A proline juts from the start of a long acidic loop, beside a patch of hydrophobic strand residues, in the target considered here, a bacterial DUF736 domain-containing protein.

Target sequence: MQRIGSFSRTEDGIFEGKVATLTVQIDVKFIPNPDVEDADSKLPDLLAFSNGAEIGAGWAKQEGGKPVFYTIRLDDPSWAAPLNAALFQNKFRSTRFDLVWSRVPARYADDA

Starting minibinder: SREERRAMLRAAARSPEGLLAYGIALTGRAVELMESGKKLKRGKVLTVLNAFRGMAKKNEELRRAWERLNALYNREYIN

A model of the two together, with the target as the first chain:
Amino acid sequence: MQRIGSFSRTEDGIFEGKVATLTVQIDVKFIPNPDVEDADSKLPDLLAFSNGAEIGAGWAKQEGGKPVFYTIRLDDPSWAAPLNAALFQNKFRSTRFDLVWSRVPARYADDA
Amino acid sequence: SREERRAMLRAAARSPEGLLAYGIALTGRAVELMESGKKLKRGKVLTVLNAFRGMAKKNEELRRAWERLNALYNREYIN
Repeated sequence: MQRIGSFSRTEDGIFEGKVATLTVQIDVKFIPNPDVEDADSKLPDLLAFSNGAEIGAGWAKQEGGKPVFYTIRLDDPSWAAPLNAALFQNKFRSTRFDLVWSRVPARYADDA
Repeated sequence: SREERRAMLRAAARSPEGLLAYGIALTGRAVELMESGKKLKRGKVLTVLNAFRGMAKKNEELRRAWERLNALYNREYIN
């Protein structure tokens, strides 16, 4: 697993941070999805923005009493493939969140 | 409306003032739905609560909606 981003959830309460890989260096905000009416688990709970453009989404996941985490999909027309990752609360700094990527297939493939 | 909240989303991405207006609208809508008896996705409600908790300390309109949503969340998903 590789940490490709570091985010804070500030007093304003949204996730703000950076995504950094060899070819991608962007500032990202995650903002709650306006569509609260839908109970469908396929719809995202977060929308991702960089430089004013919507570039992805996140889905809240909760397993067995553990803190909620998000599965994240970021994509841009200029990229060869989407970037799939997970956003986890840092164990030692509760306002910090790590965006983690791995080549190994996720235990849960995102159902979209 | 959903369309109105989507229009607010762009402003929310650009400014603290836009984010506050968005938070009030979104939190209020979630309260309205849960009070009407509609089941919302737990993770979605928790996402809203966590996003606006800090701002609710600074704005009375948001605080009222937030506190109500938090009470509904605890009653529905924690007990």

The structures and binding outcomes that follow are all predictions, with no experimental measurement behind them. The binder presents three helices to the target. Helices 1 and 2 meet that proline, Pro34, while helix 3 lies across target Pro32. Each variant is compared with the parent, the best design up to that point.

The L33F+L40A+M55Y variant's predicted grip on the target is far looser than before. Phe33, in helix 2, covers target Val36 and Glu37 as leucine did, and loop position 40 still only grazes Val36. In helix 3, Tyr55 loses methionine's backbone hydrogen bond to target Glu11, and binder Arg2 gives up its salt bridges. These losses may contribute, and the starting design remains the parent.

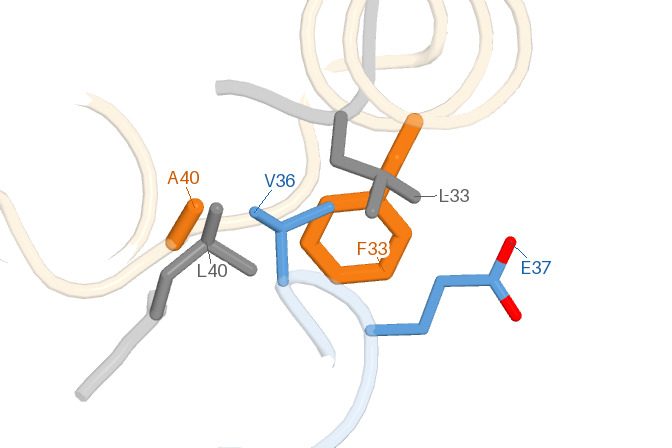
L33F and L40A near target Val36 and Glu37, with old side chains gray, new ones orange and target residues blue. Each close-up shows one of several predicted models, with close polar atoms joined by dashes; some don't hold up in repeat predictions, and the text doesn't count them.

After R5Y+L33N+G43R, the computed affinity is lower. Tyrosine in helix 1 cannot replace Arg5's salt bridge to target Glu37, and the hydrogen bond to the Pro34 backbone also goes. Asn33 trades packing for hydrogen bonds to target Val36 and Glu37, and Arg43, in helix 3, pairs with target Asp45. The new polar contacts apparently fail to compensate.

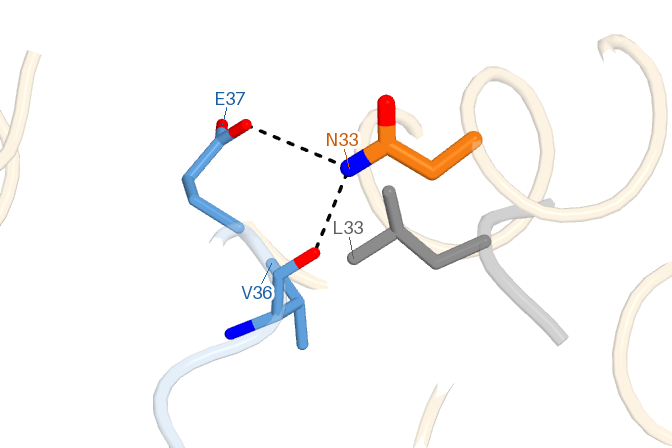
L33N beside target Val36 and Glu37.

The L9I+N50I+K58F variant probably binds about as well as the parent, by prediction, and is not retained. Ile9, in helix 1, leaves target Pro34 but stays on Ile31 and Phe49 and reaches Leu47, so this greasy patch seems to accept either isomer. In helix 3, Ile50 loses asparagine's contact with target Arg9, and Phe58 finds no lasting partner.

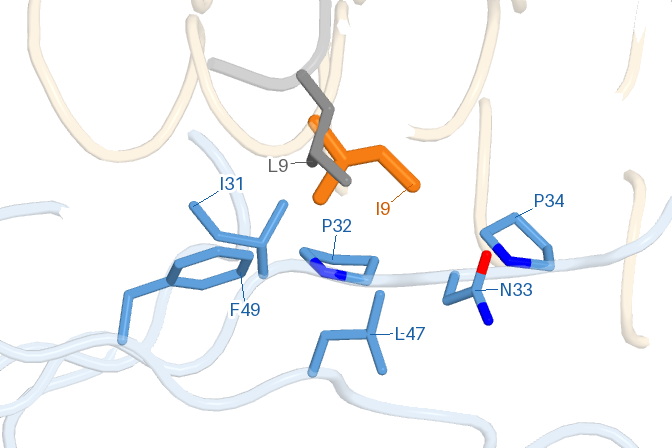
L9I among target Ile31, Pro34, Leu47 and Phe49.

The binder bearing R6N+K39E+N50K is predicted to underperform the parent badly. No reliable binding arrangement emerges, so only the old contacts offer clues. Arg6, in helix 1, lay against target Pro34 and paired with Asp35. Glu39 now brings negative charge toward the acidic loop, and Lys50 brings positive charge toward target Arg9. Any of these changes could be costly.

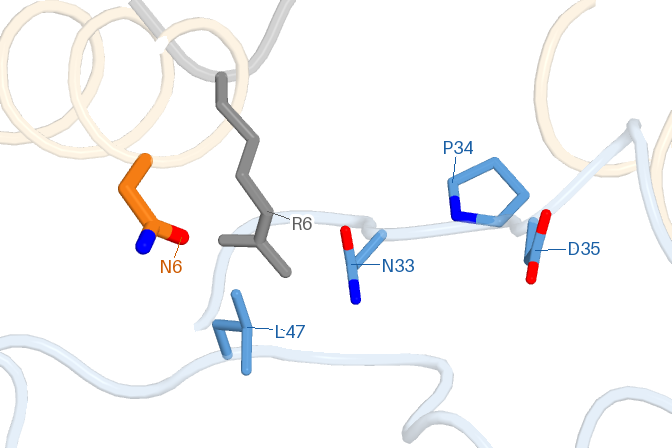
R6N near target Pro34 and Asp35.

The modelled grip of L46I+M55L is looser than the parent's. Both substitutions preserve hydrophobic character in helix 3. Ile46 still rests on target Val68, while Leu55 keeps the contacts with target Glu11 and Asp12 and adds Gly13. These contacts do not explain the decline.

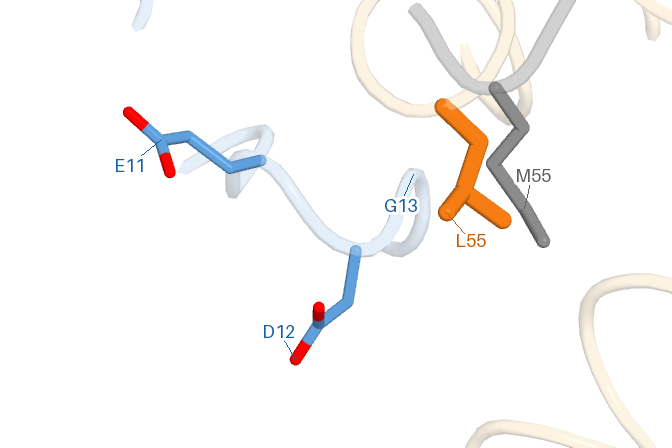
M55L beside target Glu11, Asp12 and Gly13.

After A12P+L26F+K41Q, the expected affinity is much lower. The binder shifts on the target, and neutral Gln41 loses the salt bridge that lysine made from the binder's loop to target Asp45. Phe26, in helix 2, keeps target Pro34 but exchanges Val36 for Asp35. Pro12, with no stable contact, may also distort helix 1.

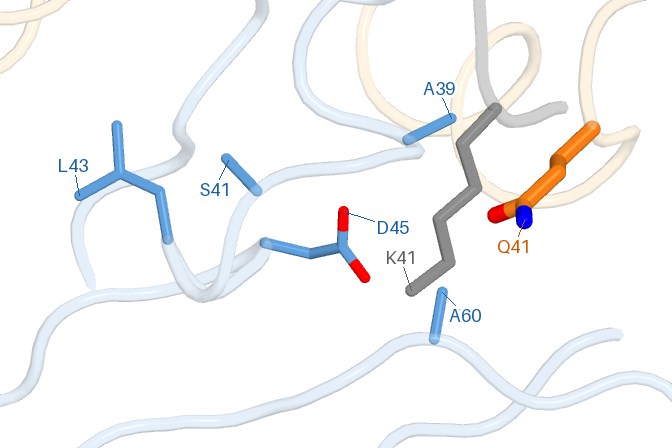
K41Q near target Ala39, Ser41 and Asp45.

In the model, R6E+K41A+N50R binds far worse. Again the binder is displaced and the bridge from position 41 to target Asp45 disappears, leaving alanine against Ala39. Glu6 has the wrong charge for target Asp35, and Arg50 leaves target Arg9. Removing positive charge beside the acidic loop is a plausible cause.

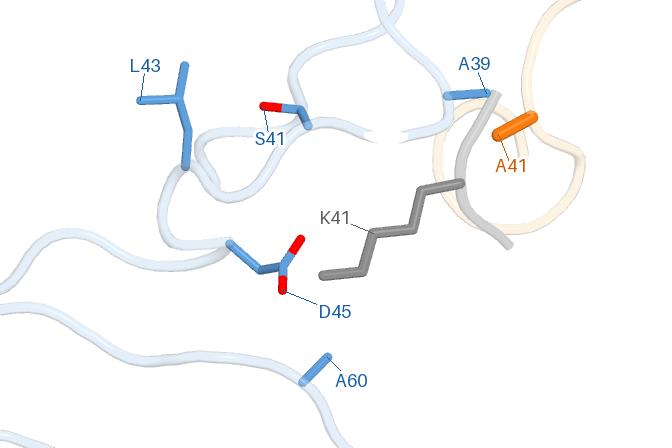
K41A near target Ala39, Ser41 and Asp45.

The binder bearing L40F+K41W falls far short of the parent in the prediction. No convincing complex forms. Two aromatic side chains now occupy the binder's loop, where leucine brushed target Val36 and lysine paired with Asp45. Crowding and lost charge may both matter.

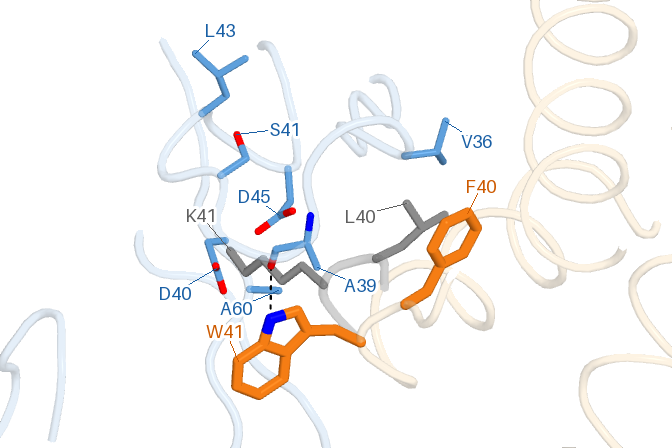
K41W and L40F near target Val36, Ser41 and Asp45.

The R2K+K41R+K44R variant's computed grip is about the same as before, so the parent stands. Every substitution conserves charge. Lys2, in helix 1, keeps the bridge to target Asp35 but loses Glu37. Arg41 and Arg44, the latter in helix 3, both pair with target Asp45 as the lysines did. Arg44 adds hydrogen bonds to the target backbone, without evident net benefit.

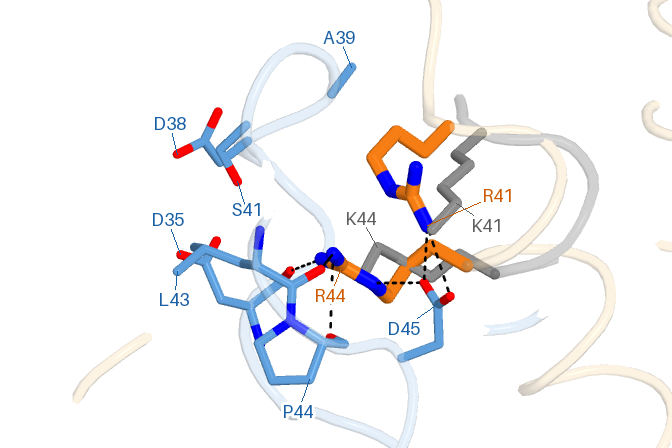
K44R and K41R near target Asp35, Pro44 and Asp45.

After L9F+V48K, the predicted affinity is much lower. The model cannot place the binder with confidence. Phenylalanine may be too large for Leu9's place among target Ile31, Pro34 and Phe49. Alternatively, Lys48 may bury a charge where valine, in helix 3, lightly met target Pro32 and Val36.

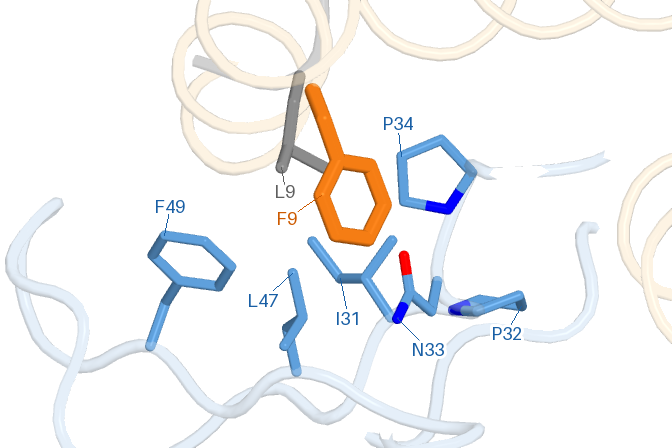
L9F among target Ile31, Pro34 and Phe49.

L26H+A51N is expected to bind far worse. No dependable arrangement is found. Leu26 covered target Pro34 and Val36, and Ala51, in helix 3, sat on Pro32. Proline rings offer nonpolar surfaces, which probably make poor partners for either polar replacement.

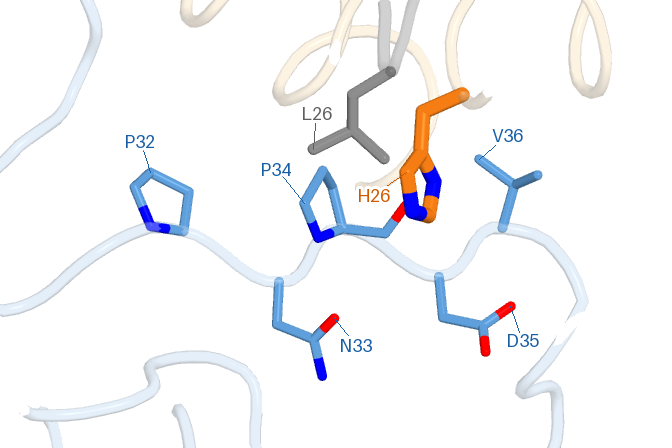
L26H near target Pro32, Pro34 and Val36.

The binder bearing Y22R+L40E is computed to do much worse than the parent. Its position on the target is unresolved. Tyr22, in helix 2, both covered target Ile31 and Pro34 and hydrogen-bonded to the Pro32 backbone, a combination that flexible arginine may not reproduce. Glu40 may also be repelled by the acidic loop.

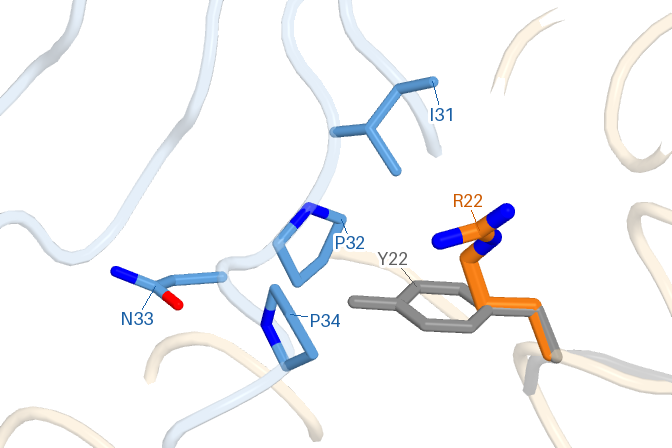
Y22R near target Ile31, Pro32 and Pro34, with the variant overlaid on the parent's pose.

The predicted grip of R29H+G54H is far looser. Arg29, in helix 2, lay along target Val36 and formed a salt bridge with Glu37, whereas histidine retains only a hydrogen bond to Glu37. His54 adds bulk to helix 3 but merely skims target Arg9, Thr10 and Glu11. The lost ion pair is a likely contributor.

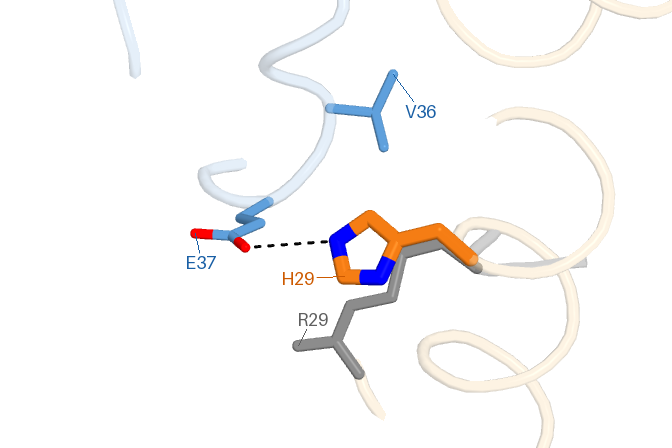
R29H beside target Val36 and Glu37.

After K41R+K44A+N50Q, the modelled affinity is higher, and this variant becomes the parent. Arg41 keeps the bridge to target Asp45 and now hydrogen-bonds to Ser41 and the backbone of Asp35, Glu37 and Pro44. Ala44 surrenders lysine's bridge but still touches target Val36, and Gln50 adds a hydrogen bond to target Arg9. K41R brought no gain alongside Arg44, so the small alanine may leave it room to enter the loop, although no variant separates these effects.

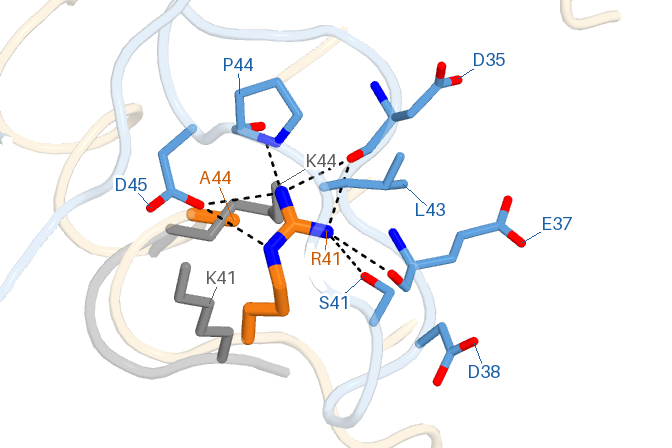
K41R and K44A near target Asp35, Glu37, Ser41, Pro44 and Asp45.

A12F+L26K+L40M is predicted to bind far worse than this new parent. Phe12 makes no persistent contact, and Met40 loosens leucine's packing on target Val36. Lys26 stays on target Pro34 and hydrogen-bonds to the nearby backbone, but may pay for placing a charge there. Binder Arg41 also loses part of its network.

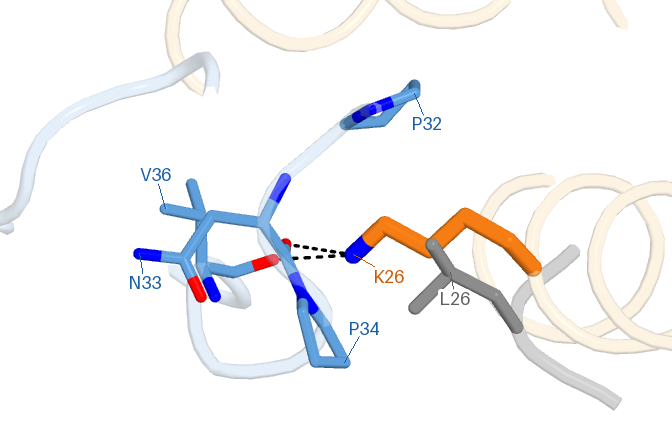
L26K near target Asn33, Pro34 and Val36.

The binder bearing G43L+L46Y outperforms the parent in the prediction and replaces it. Where glycine scarcely reached the target, Leu43 lies against Ala60 and Lys61, and Tyr46 takes over the contact with target Val68. Binder Ala51 also gains target Ile14 and Phe15. Helix 3 may be better seated, even though Arg41 sheds some contacts.

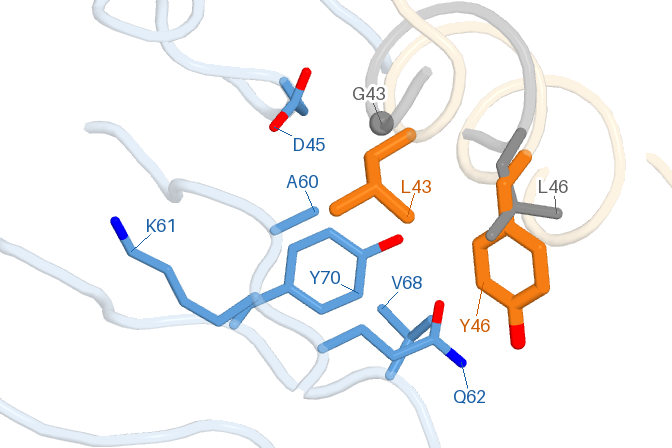
G43L and L46Y near target Ala60, Lys61 and Val68.

The K39A+A51P variant's expected grip is far looser than before. No credible complex is obtained. Lys39 only brushed target Glu37, but Ala51 nestled among Ile14, Phe15 and Pro32. Proline lacks the amide hydrogen a helix needs and probably disturbs this close fit.

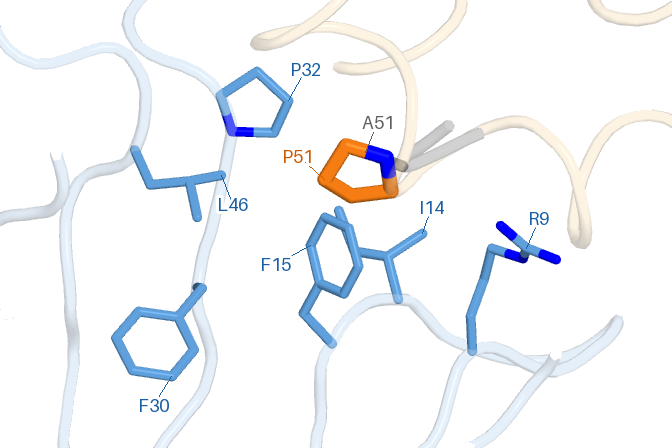
A51P near target Ile14, Phe15 and Pro32, with the variant overlaid on the parent's pose.

After L33N+L43S, the computed affinity is about the same, and the parent is kept. Asn33 exchanges packing on target Glu37 for a hydrogen bond, while Ser43 leaves target Ala60 and Lys61 to bond with Asp45. Both positions seem to tolerate small polar residues. This suggests that L33N did not drive the earlier decline, and that Leu43's packing is not essential.

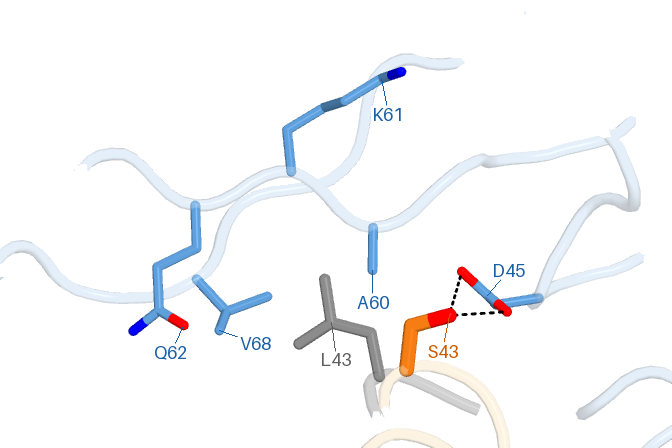
L43S near target Asp45, Ala60 and Lys61.

A13I+F52L binds far worse, according to the model. The binder has no well-defined placement. Ala13, in helix 1, sat on target Phe49, close enough for a backbone hydrogen bond to Lys29, and branched isoleucine may not fit. Leu52 may also underfill the space that phenylalanine in helix 3 occupied against target Ile14 and Pro32.

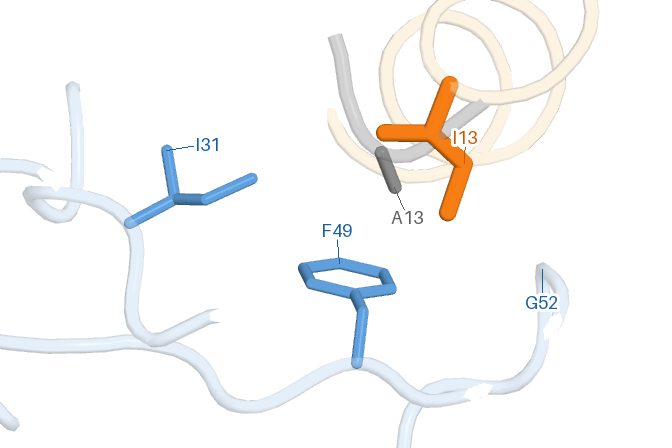
A13I near target Ile31, Phe49 and Gly52.

The best design therefore carries K41R+G43L+K44A+L46Y+N50Q. It is predicted to bind far better than the starting design, with a confidently modelled interface.

Final sequence: SREERRAMLRAAARSPEGLLAYGIALTGRAVELMESGKKLRRLAVYTVLQAFRGMAKKNEELRRAWERLNALYNREYIN

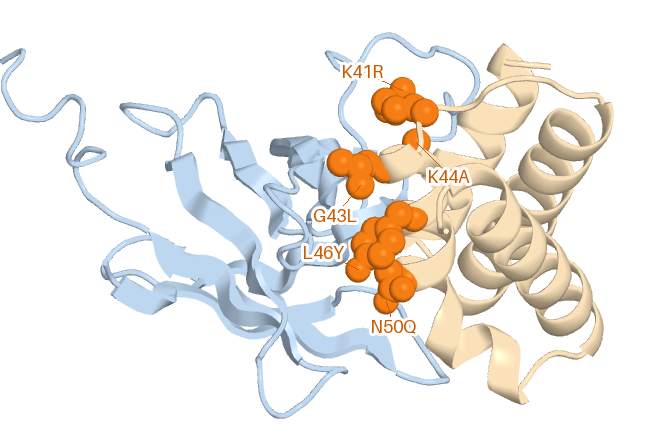
The whole final complex, with the target pale blue, the binder pale orange and side chains that differ from the start as orange spheres.

The predictions favor a closely fitted nonpolar center over target Ile14, Ile31, Pro32, Pro34 and Phe49. On the binder, this means a medium aliphatic residue at 9, alanines at 13 and 51, aromatics at 22 and 52, and leucine at 26. Thr47, never varied, hydrogen-bonds to target Tyr70. Along the acidic loop, the predictions favor binder Arg29 facing Glu37 and a positive residue at 41 facing Asp45, best as arginine with alanine at 44, and with Leu40 left in place. Helix 3 does well with neutral Gln50 at target Arg9 and Tyr46 on target Val68, while positions 33 and 43 are more forgiving.

The changes to avoid appear to be bulk or polarity in the center, proline within a helix, loss of positive charge at binder positions 6, 29 or 41, and added positive charge at 50. Because every variant combines substitutions, these preferences for individual positions remain inferences.